# A nanobody against Immunity protein 50

The target is Immunity protein 50 from Pseudomonadota, and the sequence shown may be a single domain of it.

Target sequence: MYTLPDDFDFQLLSGCYLEMVCFGVCVTRLDFSRPQIAPGIPPYKVSFCVEAGLTYQVSGVSGVREFTDSSTSAPLLDFLLKDVVLVEKIEIATLQISFSSGDRIVVEADRCSEYESYTIYLDSGDVVVV

Starting nanobody: QVQLVESGGGLVQAGGSLRLSCAASGRTSSLKAMGWFRQAPGKEREFVAAILFSGGLTYYADSVKGRFTISRDNAKNTVYLQMNSLKPEDTAVYYCAAEEQLRRFLTDEEGYDYWGQGTQVTVSS

Here is the predicted structure of the unmutated complex.
Amino acid sequence: MYTLPDDFDFQLLSGCYLEMVCFGVCVTRLDFSRPQIAPGIPPYKVSFCVEAGLTYQVSGVSGVREFTDSSTSAPLLDFLLKDVVLVEKIEIATLQISFSSGDRIVVEADRCSEYESYTIYLDSGDVVVV
Amino acid sequence: QVQLVESGGGLVQAGGSLRLSCAASGRTSSLKAMGWFRQAPGKEREFVAAILFSGGLTYYADSVKGRFTISRDNAKNTVYLQMNSLKPEDTAVYYCAAEEQLRRFLTDEEGYDYWGQGTQVTVSS
């Protein structure tokens, strides 16, 4: 069982916006980027691959991503291009991502599951598995 | 609409300091970034510094890194450029710019939707 490292950087999404959402059969991927600075400078990127619970509140809609119900994917598209203002731990390893619009995503950690809950691919190339 | 008004320009000796201000008014809640550009006589306008409102991240041209600091006063919708260790090569008209959509590189002047009138900075030797 993995948890967040003690030195986890909660500023990892500072200045980021959600650039892409990808949907697989048992995964939802959230790709965050900072704006491009200049030619020849790669943009800062962080990706979340979420295999456990993903709860959202966006544009007045609240819901949970259900892998067997594709209609639960559409509201996540309303996060595209919205700016992140805060990442915080709200329980042992559950993360809340708050956006400047007042919207939020909750990336759940299921400590009772045999499976990983989510994986973060950091801009450095390092990986955090929960 | 957004209006930008620069102030704080003037004449200063080499090695001196100036602080430029850019006050934004109008529908400023839609802005995502503000920056400073400058144009010396006979030269193309060039990027100086930018501040991304999300995260407060700052970016600088190589020629000014370590000498200039961009900052923002959220309460007053004002962005500042603190210019230290000024050189004669810094002589230019300085323009404040702002953008609502981050469609281009932050250093690309064509990505900025609103522009101030410019303020002259002259650095004497």

The target's site consists mostly of loops. One runs from Arg34 to Pro39 and offers nonpolar side chains and exposed backbone. Nearby lie Gly15, Tyr17 and the stretch from Leu81 to Val85, which includes the acidic Asp83.

In the starting binder, Lys32 of CDR1 forms a salt bridge with target Asp83, CDR2 touches several loops, and CDR3 makes backbone hydrogen bonds with target Gln36 and Ile37. Numbering is sequential along each chain and follows no antibody scheme. Every swap is made in the binder. No experiment stands behind these structures or outcomes; all are predictions.

## 1. Position 105

With tyrosine in place of Phe105, predicted binding stays put. Both rings lie along target Gln36, Ile37, Ala38 and Pro39, and the added hydroxyl finds no new partner. The starting design remains the running best.

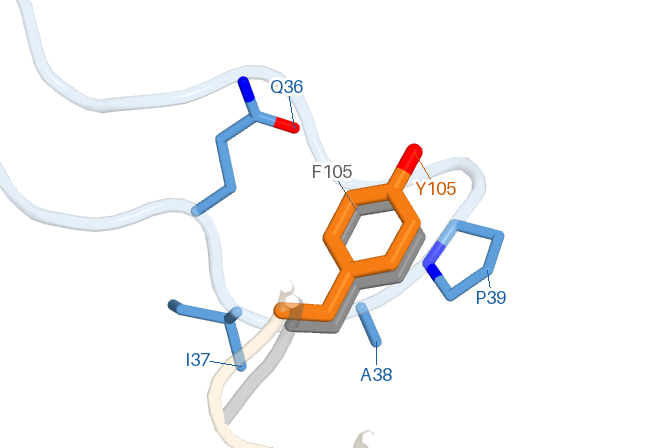
Tyrosine (orange) in place of Phe105 (gray), with target Gln36, Ile37, Ala38 and Pro39 (blue). Only one of the repeated predictions is pictured each time, with dashes for its possible hydrogen bonds; only those that persist from model to model count as bonds in the text.

## 2. Position 102

The candidate with tyrosine in place of Leu102 looks, as modelled, like a better binder than the running best. In this CDR3 position, leucine touches only target Pro35, whereas tyrosine also reaches target Tyr17. Aromatic rings sit well against proline and against each other, which may explain the gain.

Elsewhere, binder Lys32 and Ser54 gain hydrogen bonds to the backbone of target Leu81 and Val84, respectively, and binder Leu106 meets target Pro35. Tyr102 is carried forward.

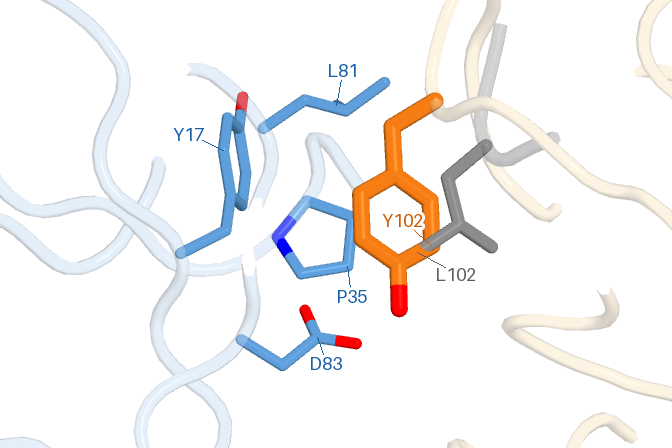
Tyrosine in place of Leu102, with target Tyr17, Pro35, Leu81 and Asp83.

## 3. Position 105

Threonine in place of Phe105 is flagged as making little difference to predicted affinity. The small side chain touches the same target stretch, Gln36 to Pro39, so a ring appears unnecessary here. Binder Ser54 also meets target Gly15, without evident benefit. The running best keeps Phe105.

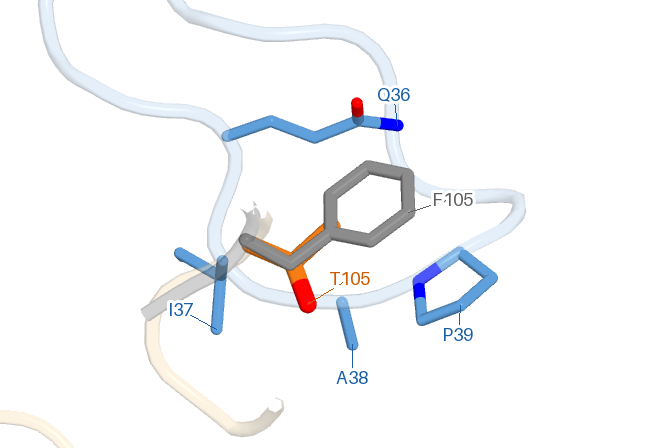
Threonine in place of Phe105, with target Gln36 through Pro39.

## 4. Positions 54 and 102

Threonine in place of Ser54, together with asparagine in place of Tyr102, is expected to leave the binder holding far less tightly. In CDR2, Thr54 keeps contact with target Asp83 and adds Val85, but lacks serine's hydrogen bond to Val84. Binder Asn102 still touches target Tyr17 and Pro35 and gains a hydrogen bond to Asp83, while binder Lys32 loses its bond to target Leu81.

The new contacts may be poor compensation for the lost ring and backbone bonds, although the swaps cannot be judged separately. Neither is kept.

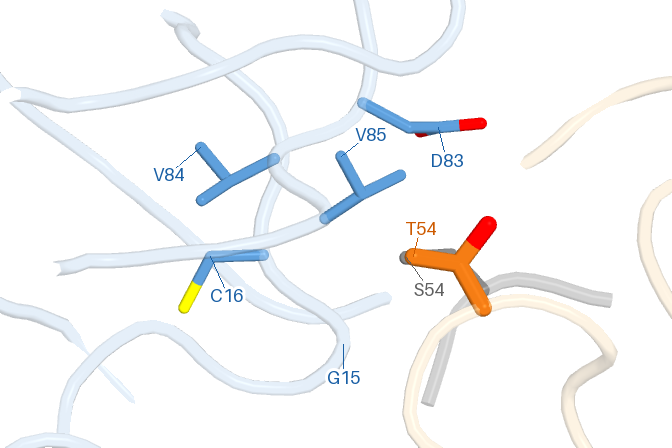
Threonine in place of Ser54, with target Gly15, Asp83, Val84 and Val85.

## 5. Position 102

Against the target, the form with aspartate in place of Tyr102 is predicted to perform far worse than the running best. No reliable bound arrangement emerges, so contacts cannot explain the result. Plausibly, a short carboxylate covers target Tyr17 and Pro35 poorly and is repelled by nearby Asp83. The binder keeps Tyr102.

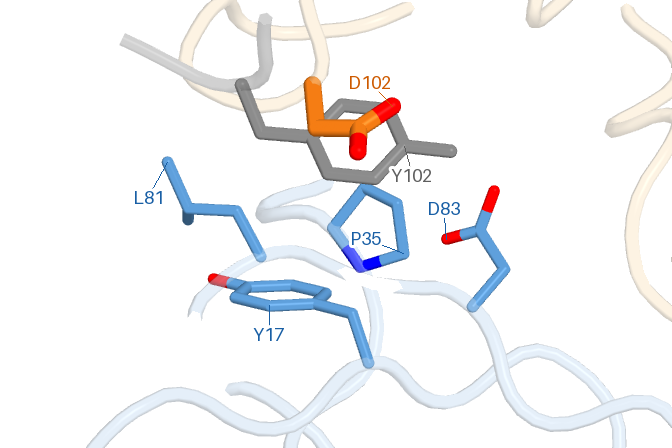
Aspartate in place of Tyr102, with target Tyr17, Pro35, Leu81 and Asp83.

## 6. Positions 54 and 102

If you put alanine in place of both Ser54 and Tyr102, predicted binding goes down sharply. Binder Ala54 touches target Gly15 and Asp83 but has no hydroxyl to bond with Val84. Binder Ala102 retains target Pro35 and loses Tyr17.

The hydrogen bond from binder Lys32 to target Leu81 also disappears, as does the contact of binder Leu106 with target Pro35. New contacts from binder Arg103 and Thr107 apparently do not make up the difference, and the pair is dropped.

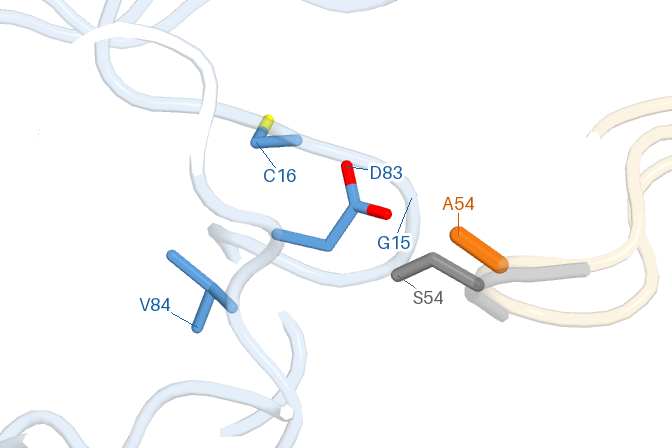
Alanine in place of Ser54, with target Gly15, Cys16, Asp83 and Val84.

## 7. Position 105

The candidate with tryptophan in place of Phe105 looks, in prediction, neither better nor worse than the running best. The larger ring meets the same target residues, Gln36 to Pro39, and binder Ser54 again picks up target Gly15. Extra bulk seems to be tolerated without reward, so Phe105 stays.

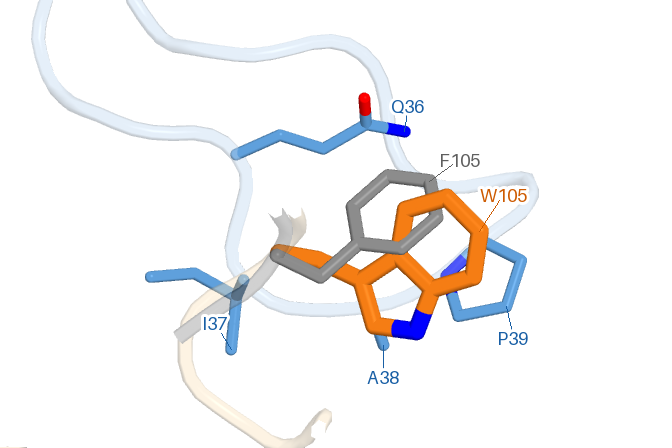
Tryptophan in place of Phe105, with target Gln36 through Pro39.

## 8. Position 102

Alanine in place of Tyr102, on its own, is flagged for a large predicted loss of affinity. The methyl group reaches target Pro35 but not Tyr17. Binder Lys32 again loses its backbone hydrogen bond, and binder Leu106 leaves target Pro35.

Binder Arg103 now touches target Tyr17 and Leu81, but seems no substitute for the ring. This swap alone is enough to produce a loss like that of the double alanine candidate, and it is discarded.

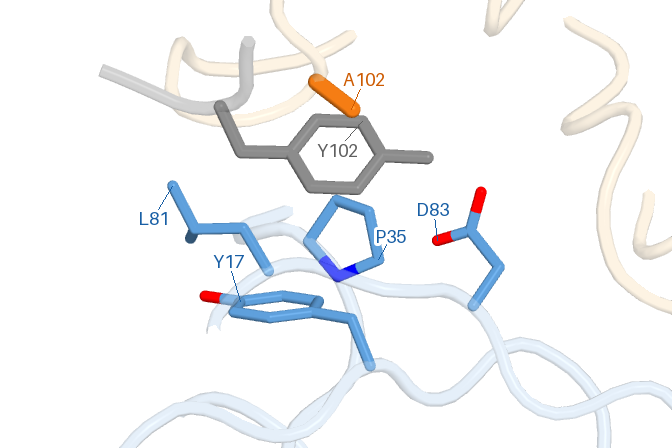
Alanine in place of Tyr102, with target Tyr17, Pro35, Leu81 and Asp83.

## 9. Position 32

Tyrosine in place of Lys32 is expected to leave the binder attached far less tightly. The lysine pairs with target Asp83, rests against Leu81 and bonds to its backbone. The tyrosine candidate gives no dependable complex to inspect, but a neutral ring cannot form that salt bridge, a likely reason for the loss. Lys32 is retained.

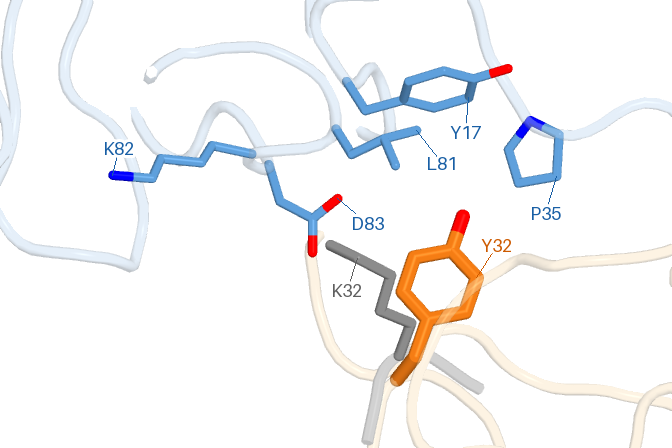
Tyrosine in place of Lys32, with target Tyr17, Pro35, Leu81, Lys82 and Asp83.

## 10. Position 102

The form with serine in place of Tyr102 is computed to perform far worse than the running best. Where tyrosine spans target Tyr17 and Pro35, serine makes no lasting contact. Binder Lys32 loses its bond to target Leu81, and binder Leu106 its contact with target Pro35. A hydroxyl without the ring's reach appears insufficient, and Tyr102 stays.

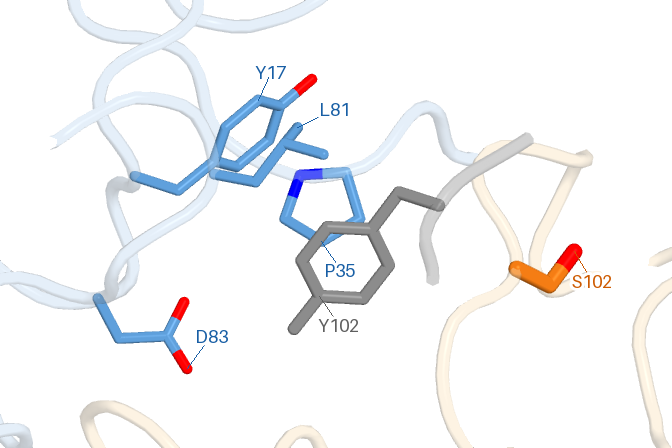
Serine in place of Tyr102, with target Tyr17, Pro35, Leu81 and Asp83.

## 11. Positions 102 and 107

With valine in place of Tyr102 and leucine in place of Thr107, predicted binding falls steeply. The modelled complex is too uncertain to interpret. In the running best, Thr107 of CDR3 lies against target Ile37 and bonds to its backbone through both main chain and side chain. Leucine lacks that hydroxyl and valine lacks tyrosine's ring, so either or both could be responsible. Neither is kept.

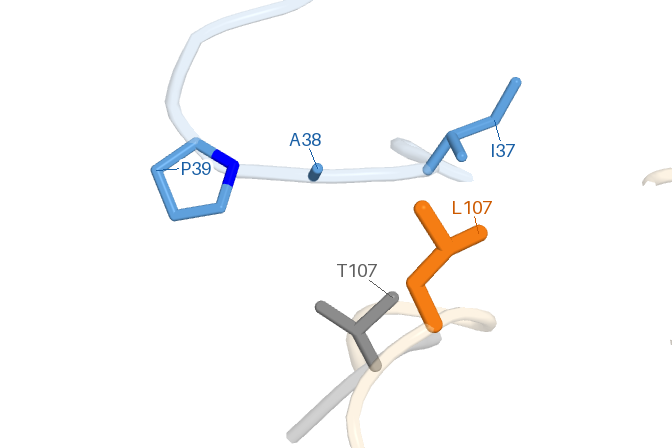
Leucine in place of Thr107, with target Ile37, Ala38 and Pro39.

## 12. Positions 55 and 105

The candidate with histidine in place of Gly55 and tyrosine in place of Phe105 looks, as modelled, like a worse binder than the running best. Gly55 of CDR2 only grazes target Ser14 and Gly15. Histidine presses against both, reaches target Val85 and bonds to the backbone of Gly15 and Val84. Binder Tyr105 keeps the existing contacts, and binder Tyr102 gains a hydrogen bond to target Asp83.

These added contacts do not explain the decline. Because Tyr105 is neutral in the starting design, suspicion falls on His55, perhaps through the loss of glycine's backbone freedom. Both swaps are dropped.

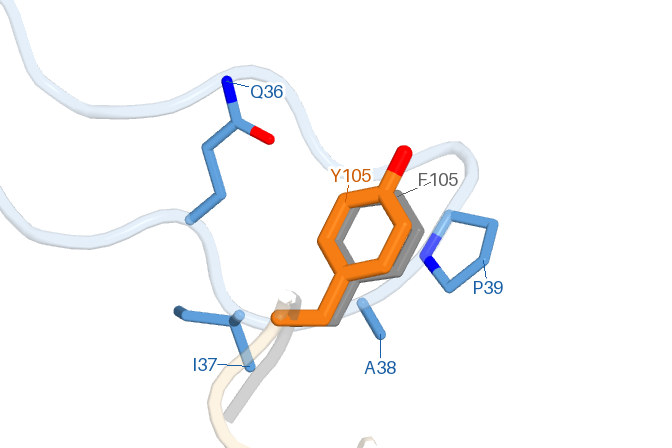
Tyrosine in place of Phe105, with target Gln36 through Pro39.

## 13. Position 59

Alanine in place of Tyr59 is flagged for a predicted loss of affinity. This CDR2 tyrosine rests against target Ile37, which alanine scarcely reaches, so the cost probably comes from uncovering a hydrophobic side chain. Binder Tyr102 gains a hydrogen bond to target Asp83 without rescuing the candidate. The running best keeps Tyr59.

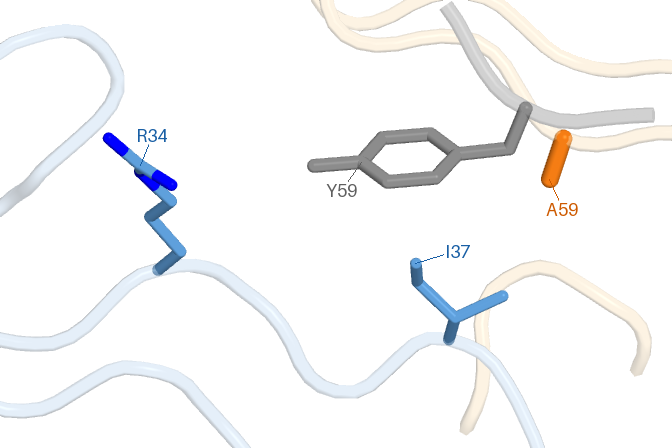
Alanine in place of Tyr59, with target Arg34 and Ile37.

## 14. Position 52

Phenylalanine in place of Leu52 is expected to leave the binder holding less tightly. Either side chain touches target Pro35 from CDR2, but the surroundings change. Binder Tyr59 gains target Ile41, and binder Tyr102 gains target Leu81 and a hydrogen bond to Asp83. Meanwhile, binder Leu106 and Thr107 lose their packing against target Pro35 and Ile37, respectively. The bulkier ring may disturb the seating of CDR3, and Leu52 stays.

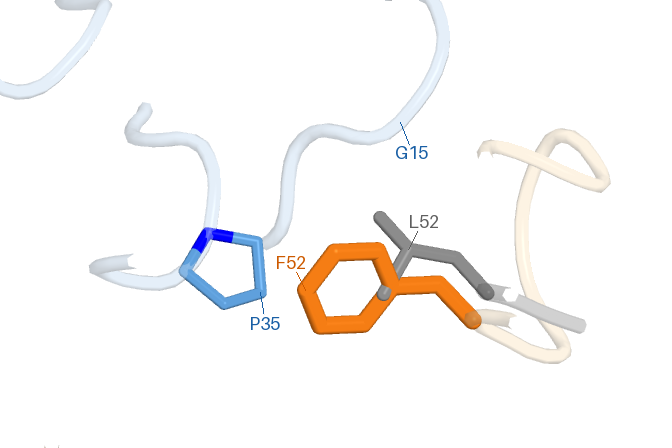
Phenylalanine in place of Leu52, with target Gly15 and Pro35.

## 15. Positions 54 and 105

Against the target, the form with tyrosine in place of Ser54 and threonine in place of Phe105 is predicted to perform better than the running best. Binder Tyr54 gives up the hydrogen bond to target Val84, keeps contact with Asp83 and extends to Val85 and Ser100. Binder Thr105 still lies along target Gln36 to Pro39.

Since Thr105 alone is neutral in the same background, the gain probably comes from the broader surface that Tyr54 covers. Both swaps are carried forward.

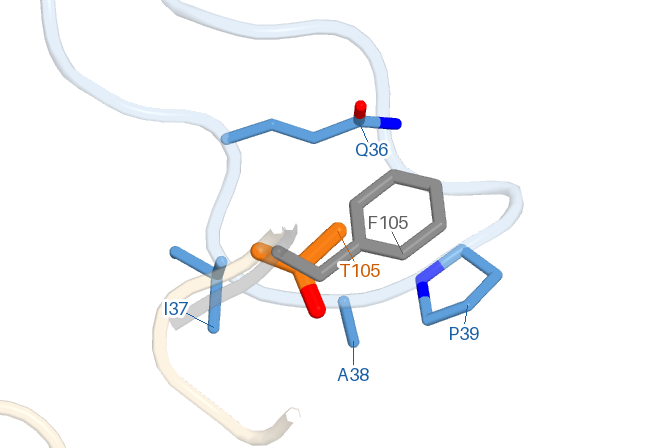
Threonine in place of Phe105, with target Gln36 through Pro39.

## The resulting design and what the target favors

The best design overall has tyrosine in place of both Ser54 and Leu102, and threonine in place of Phe105. It is predicted to bind far better than the starting nanobody, and its interface is modelled with moderate confidence.

Final nanobody: QVQLVESGGGLVQAGGSLRLSCAASGRTSSLKAMGWFRQAPGKEREFVAAILFYGGLTYYADSVKGRFTISRDNAKNTVYLQMNSLKPEDTAVYYCAAEEQYRRTLTDEEGYDYWGQGTQVTVSS

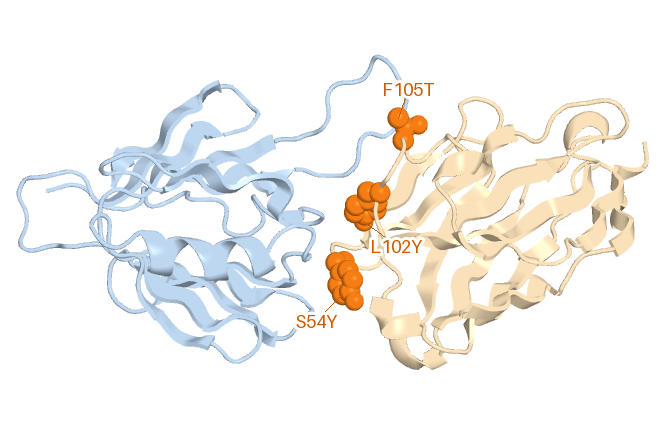
The whole final complex, with the target in pale blue, the binder in pale orange and the side chains that differ from the start as orange spheres.

The predictions favor tyrosine at binder position 102, spanning target Tyr17 and Pro35, and probably at binder position 54, reaching target Val85 and Ser100. They also favor keeping the positive charge of binder Lys32 opposite target Asp83, the ring of binder Tyr59 against target Ile37, and the modest bulk of binder Leu52 beside target Pro35. Binder Leu106 and Thr107 hold the target backbone at Gln36 and Ile37, although neither is tested alone. Binder position 105 is permissive, accepting threonine as readily as a large ring.

The predictions discourage small or acidic residues at binder position 102, tyrosine at 32, alanine at 59, phenylalanine at 52 and possibly histidine at 55. Extra contacts alone are a poor guide, since several candidates gain hydrogen bonds and are still predicted to bind less well.